# Minibinder variants against chaperone modulatory protein CbpM

The target was chaperone modulatory protein CbpM from Alphaproteobacteria.

Target sequence: MMLETDVLAQIQGMTRTRLRICIEQEWVRPARSDRGHAFDALDVARLRLIAELTEDLQVNDDAVPIILSLVDQVHGLKRRLRLLDEAVAEQDETVRARIAEHLQTRESS

Starting binder sequence: MNLESFELFMRMVEELGIFFENFEEKLAEAAKDSEGPEELVRRAAKKVGEYLYGMLEEEVEESDLSEEDKEEVKAGLKEAFGVN

A model of the two together, with the target as the first chain:
């Protein structure tokens, strides 16, 4: 976990004002601690992407939520893939073979 | 080859391609009044695609897939996100 001062030192292009905007807009949702906001590795990666888009490429702030929505959809898809893979692995061989055949048939067509 | 895991990865690659196309359309709409909107969208989409590829490539590398299947999934991800 990183505090605000650590984030500002580590993320090039991130200002205190920009970071506060990210929190206020809920573009990042850090944990709260008795030492202030605390950022985990996913929060830091999210802030690096925001900084690149806004400071380096000068994307307007209306585009940031659109980009972050895609990132969140991908995270959800990753989670569902992992859960589905675990559920399939728990089935007997006959069921697994039918699932695999169905998935392969759709990919081939 | 574990057909269940590989086929699930390839199905997800297909869906991600659709997600990314829809995202590019939304981004273009949001940027339409900007100076140089086509170039801005292209550069932003490239950055986002590279970011997503890096995140998902780690998931693929940590999987139980064969090396051949890992390469095929990664190639699909590059195509979906426009990564070269």

Every structure and every effect on binding described here was predicted by computation rather than measured.

## The central hydrophobic patch and the start of binder helix 1

Trial 1 changed L to F at position 52, and affinity was predicted to fall sharply from that of the starting design. On binder helix 2, L52 had rested against the target's L70, V71 and V74, a hydrophobic patch in the middle of the interface. With phenylalanine there, no reliable bound structure emerged. The larger, rigid ring may have fitted poorly in a space that suited leucine. The mutation was dropped.

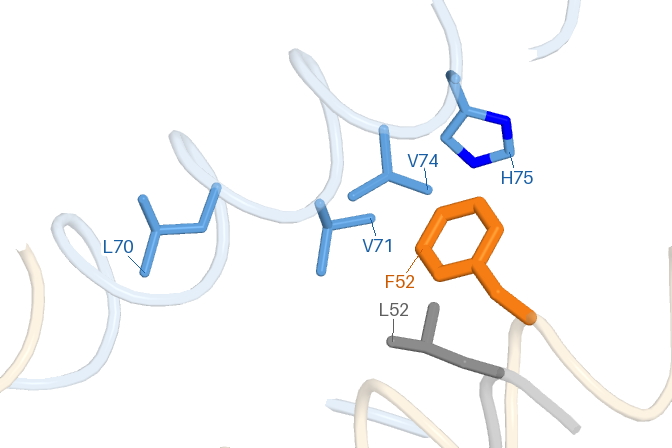
L to F at binder position 52 beside target L70, V71, V74 and H75, with the old side chain in gray, the new one in orange and target residues in blue. Here and below, any dashes link polar atoms that lie close in one sampled model; the text follows the consensus of the predictions, so the two can differ.

In trial 2, the predicted outcome of E to L at position 4 was essentially no change in binding. Near the start of binder helix 1, E4 had lain against the target's V88, R96 and A100. Leucine kept V88 and A100 and exchanged R96 for I99. A more hydrophobic contact may have offset the loss of an acidic group near the arginine. The starting design remained the best design so far.

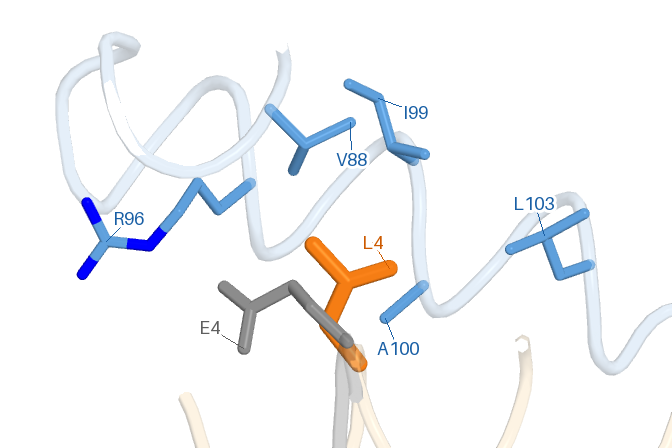
E to L at binder position 4, with target V88, R96, I99, A100 and L103.

Trial 3 evaluated S to W at position 5, and the computed call was unfavorable. The serine, on binder helix 1, had formed a hydrogen bond with the target's D85. Tryptophan merely leaned on that aspartate, and binder L16 lost its contact with target V74. Replacing a small polar partner with a bulky ring was probably a poor trade beside a charged group, and serine stayed.

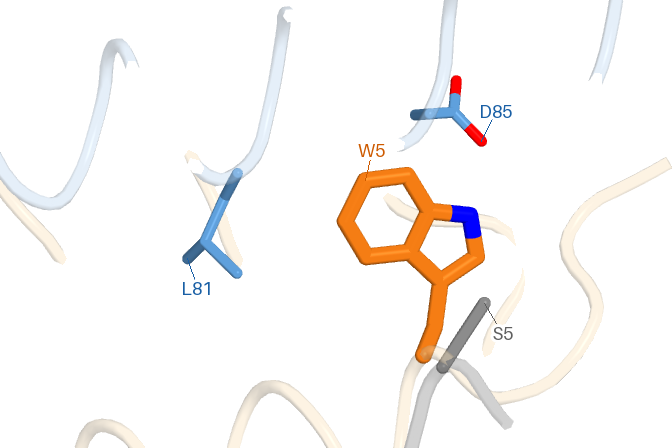
S to W at binder position 5 near target L81 and D85, with the old binder laid onto the new pose.

Trial 4 combined L to F at position 16, F to V at position 20 and F to K at position 23, and affinity was expected to drop steeply. Along binder helix 1, L16 had touched target V74 and L77, F20 had touched target L70, and F23 had covered target I66, I67 and L70. The variant could not be placed with confidence and was set aside. A charged lysine facing hydrophobic residues was a plausible cause, although none of these mutations was tested alone.

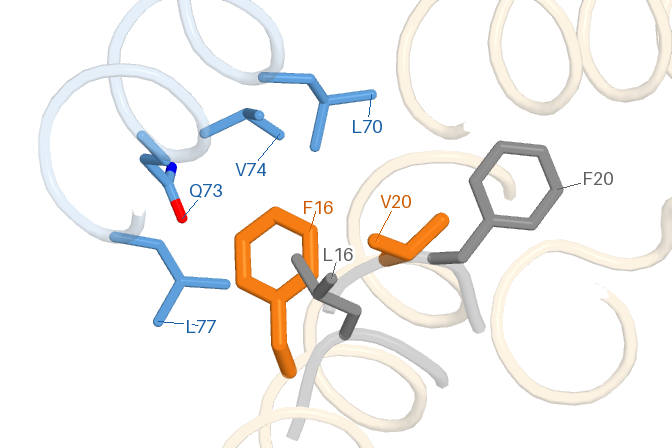
L to F at binder position 16 and F to V at position 20, with target L70, Q73, V74 and L77.

For trial 5, the modelled outcome of F to I at position 9, L to G at position 52 and L to V at position 56 was a loss. On binder helix 1, I9 kept the phenylalanine's contact with target L81 and added L84. On helix 2, G52 only grazed target V74, while V56 met target L77 instead of V74 and K78. The binder also shifted on the target. Glycine has no side chain to fill the central patch and tends to destabilize helices, which may have contributed. None of the mutations was kept.

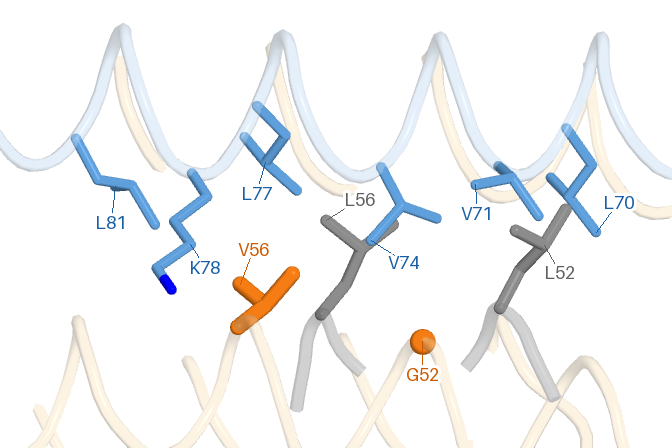
L to V at binder position 56 and L to G at position 52, with target L70, V71, V74, L77, K78 and L81.

Trial 6 tested L to H at position 56, and the prediction was strongly unfavorable. This helix 2 leucine had sat against the target's V74 and K78, whereas the histidine variant gave no dependable complex. A polar ring was probably a poor partner for a valine and the hydrocarbon stem of a lysine. Leucine was retained.

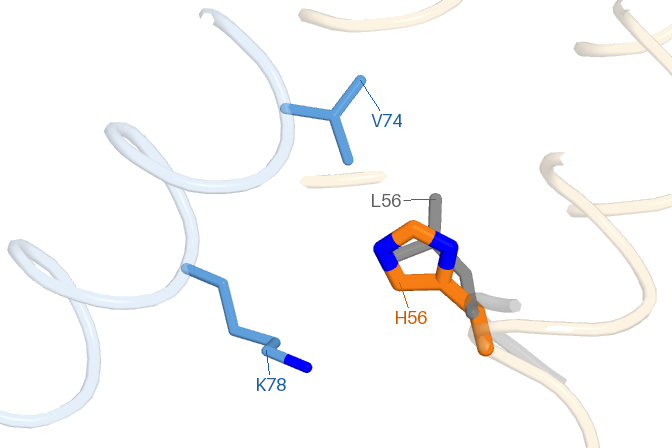
L to H at binder position 56, with target V74 and K78.

## Binder helix 1 along the target's long helical surface

Trial 7 carried E to L at position 4, L to K at position 8 and Y to Q at position 51, and predicted affinity fell. Binder L8 had nestled among target L81, L84, D85 and L103. Lysine formed a salt bridge with D85 but gave up L84 and L103. On helix 2, binder Y51 had covered target A45, L49 and V71, while glutamine only brushed L49. Because the position 4 mutation had been neutral alone, lost hydrophobic contact at position 8, 51 or both was the likelier cause. The set was discarded.

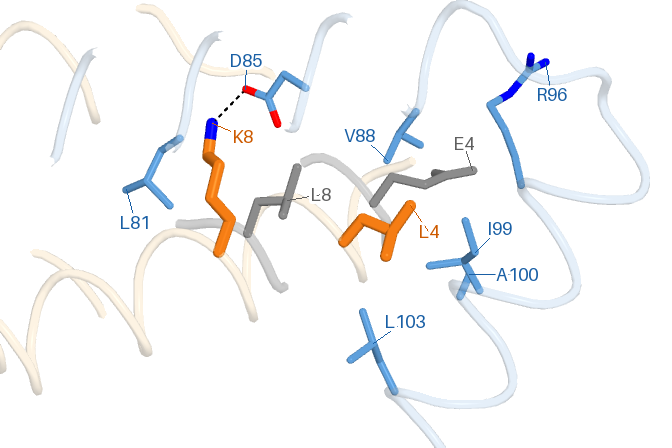
E to L at binder position 4 and L to K at position 8, with target L81, D85, V88, R96, I99, A100 and L103.

In trial 8, the computed result of M to L at position 12 was weaker binding. Both side chains reached the target's L77 and L81 from helix 1, so the local contacts did not explain the difference. Nearby, binder L8 lost touch with target L81, though whether that mattered was unclear. Methionine stayed.

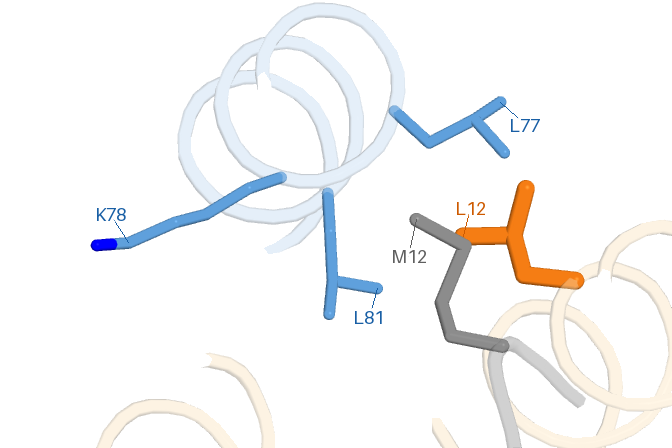
M to L at binder position 12, with target L77, K78 and L81.

Trial 9 assessed F to L at position 19, and the predicted effect on binding was favorable. The phenylalanine had contacted the target's Q73 and L77, while leucine touched only Q73. Elsewhere on helix 1, binder R11 gained contact with target L103, and binder E15 with target L77. The smaller side chain may have let the helix settle more closely along the target. This variant became the best design so far, and L19 was carried forward.

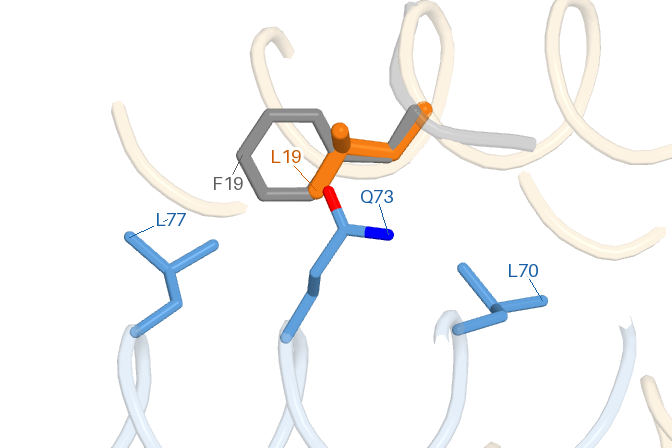
F to L at binder position 19, with target L70, Q73 and L77.

## The hydrophobic face of both binder helices

Trial 10 introduced L to H at position 8, L to F at position 52 and E to Y at position 59, and affinity was predicted to fall far below that of the best design so far. Of the leucine's former partners, binder H8 held only target L84. Binder F52 still met target L70, V71 and V74. Further along helix 2, Y59 replaced a salt bridge to target R82 with a hydrogen bond to its backbone, and lay against target K78 and L81. F52 had been damaging alone, making it a likely contributor, though the other mutations may have added to the loss. All were dropped.

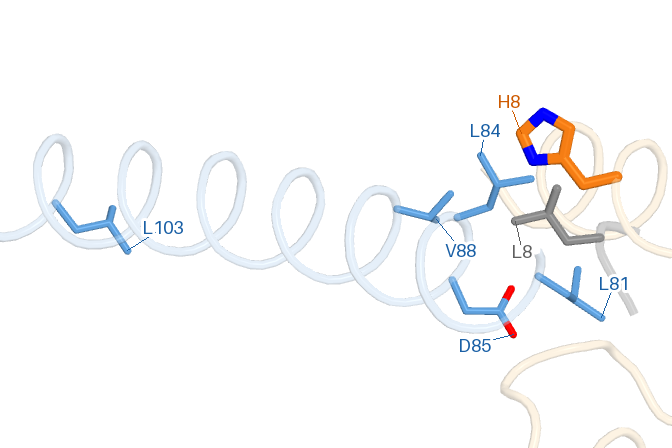
L to H at binder position 8, with target L81, L84, D85, V88 and L103.

In trial 11, the modelled outcome of E to Q at position 14, R to W at position 43 and L to W at position 52 was a large loss. Binder E14 on helix 1 had hydrogen bonded to target S108, and binder R43 on helix 2 had leaned on target L57. No trustworthy bound arrangement was found, and the variant was rejected. Tryptophan at position 52 may have crowded the central patch, as suspected for phenylalanine, but its share could not be separated.

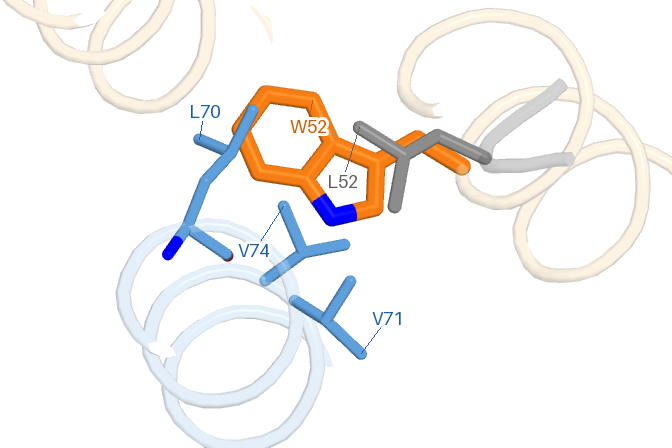
L to W at binder position 52 beside target L70, V71 and V74, with the variant laid onto the earlier design's pose.

Trial 12 evaluated L to V at position 19, F to Y at position 23 and A to Y at position 30, and the computed call was strongly unfavorable. On helix 1, binder L19 had met target Q73, F23 had covered target I66, I67 and L70, and A30 had skimmed target N60 and I66. The variant's placement was too uncertain to show new contacts. Added bulk and hydroxyl groups may have suited this largely hydrophobic stretch poorly. The best design so far was unchanged.

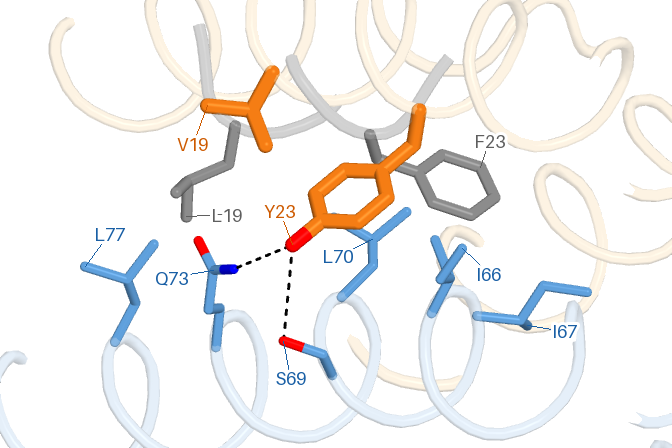
F to Y at binder position 23 and L to V at position 19, with target I66, I67, S69, L70, Q73 and L77.

With F to S at position 23, K to E at position 26 and Y to M at position 51, the binder in trial 13 was expected to lose much of its affinity. Again there was no reliable complex. Binder K26 had only grazed target I66, whereas F23 had covered the target's I66 region and Y51 its A45, L49 and V71. Removing an aromatic ring from each helix therefore seemed a likelier cause than the charge reversal. Nothing was carried forward.

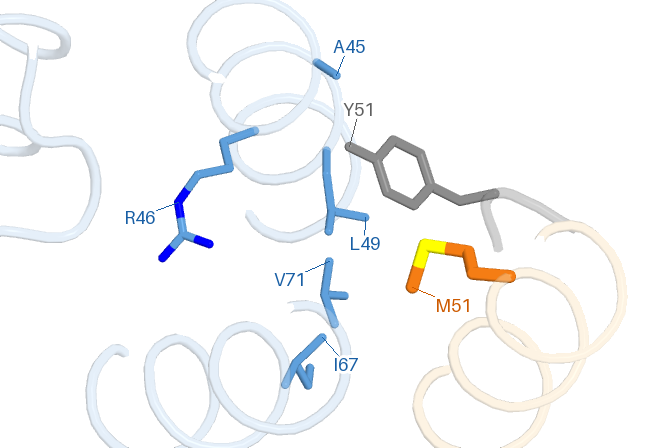
Y to M at binder position 51, with target A45, R46, L49, I67 and V71.

For trial 14, the predicted result of R to Q at position 11, F to Y at position 23 and M to H at position 55 was much weaker binding. Binder R11 had hydrogen bonded to the backbone of target L103 and R106, and the shorter glutamine hardly reached the target. Binder Y23 gained hydrogen bonds to target S69 and Q73 but lost I67. On helix 2, H55 touched target H75 as methionine had. The new hydrogen bonds apparently did not make up for what was lost, and the variant was discarded.

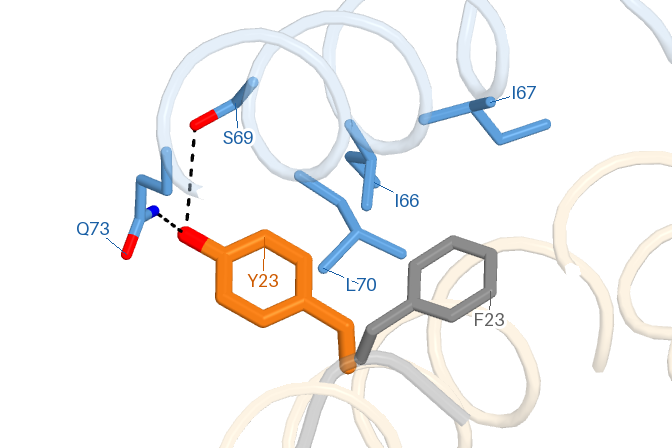
F to Y at binder position 23, with target I66, I67, S69, L70 and Q73.

## The ends and middle of binder helix 1

Trial 15 tested E to T at position 7, L to M at position 16 and F to L at position 20, and the prediction was strongly unfavorable. Binder T7 kept target L103 but lost Q104, and binder R11 no longer rested on L103. Binder M16 preserved the contacts with target V74 and L77, while L20 scarcely reached target L70. The smaller side chains at positions 7 and 20 were plausible causes, though neither was isolated. The set was not kept.

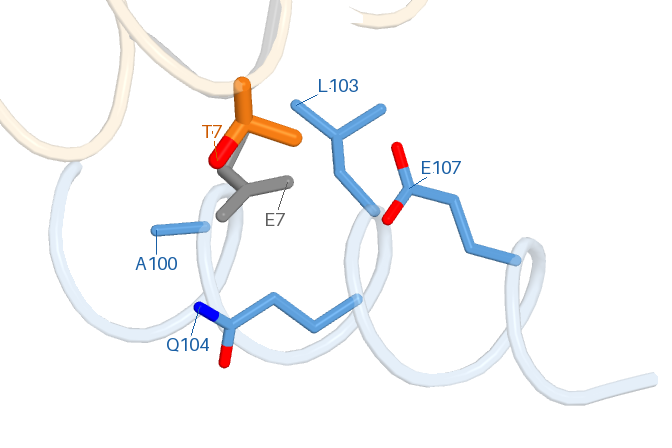
E to T at binder position 7, with target A100, L103, Q104 and E107.

Trial 16 changed A to L at position 31, and affinity was predicted to rise. The alanine, at the far end of helix 1, had made no consistent contact, but leucine reached the target's A63. Binder A30 also gained contact with A63, and binder L40 with target L57. The longer side chain probably extended the hydrophobic interface at this edge. L31 joined L19 in the best design so far.

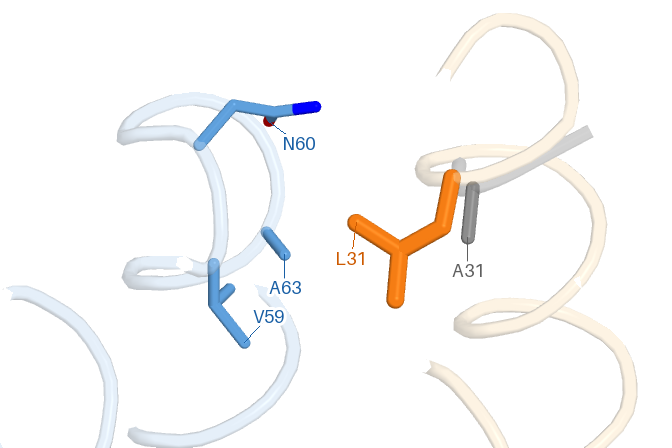
A to L at binder position 31, with target V59, N60 and A63.

In trial 17, the computed outcome of M to S at position 1, E to L at position 7 and L to A at position 16 was an improvement in binding. Binder L7 kept the glutamate's contacts with target L103 and Q104 and added A100. It also removed a negative charge that had lain near target E107 in the starting design. In the binder's opening loop, S1 lost the methionine's faint contact with target R96. Binder A16 gave up target V74 and only brushed L77, while binder M55 reached V74 and binder E15 formed a salt bridge with target R80. Some contacts disappeared, including that of binder L8 with target L81. L7 offered a plausible explanation for the gain, but no mutation could be credited alone, and all were kept.

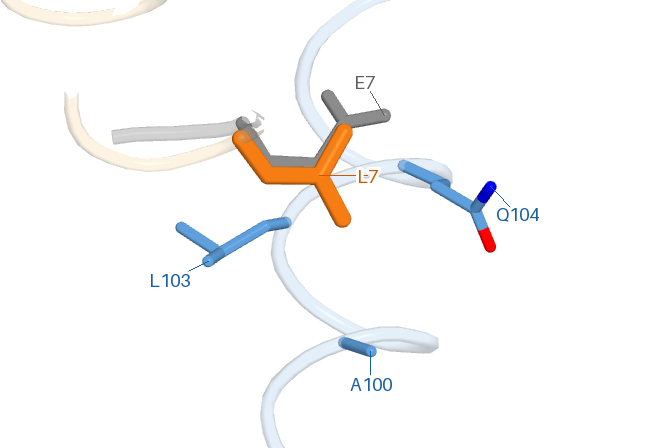
E to L at binder position 7, with target A100, L103 and Q104.

## The whole interface

The trial 17 variant was the best overall, with a confidently modelled interface and far better predicted binding than the starting design. Its changed residues were S1, L7, A16, L19 and L31.

Final binder sequence: SNLESFLLFMRMVEEAGILFENFEEKLAEALKDSEGPEELVRRAAKKVGEYLYGMLEEEVEESDLSEEDKEEVKAGLKEAFGVN

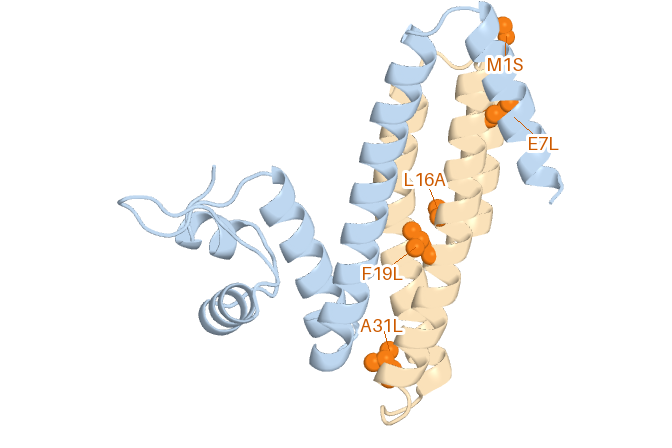
The whole final complex, with the target in pale blue, the binder in pale orange and the side chains that differ from the start as orange spheres.

The predictions favored a continuous hydrophobic face across both binder helices. At its center were leucines at binder positions 52 and 56, together covering target L70, V71, V74 and K78, with methionine preferred over leucine at position 12. Binder L8, F20, F23 and Y51 also appeared to carry the interface, although they were changed only in combinations. Leucine was favored over phenylalanine at position 19 and over alanine at position 31, and L7 was favored in company with S1 and A16. Position 4 accepted either glutamate or leucine.

Around that face, the top-ranked design paired binder S5 with target D85, binder R11 with the backbone of target L103, and binder E4, E15 and E59 with target R96, R80 and R82, respectively. The predictions argued against aromatic bulk at position 52, histidine at position 56 and tryptophan at position 5. With less certainty, they also disfavored making positions 8 and 23 more polar or removing the rings at positions 20 and 51.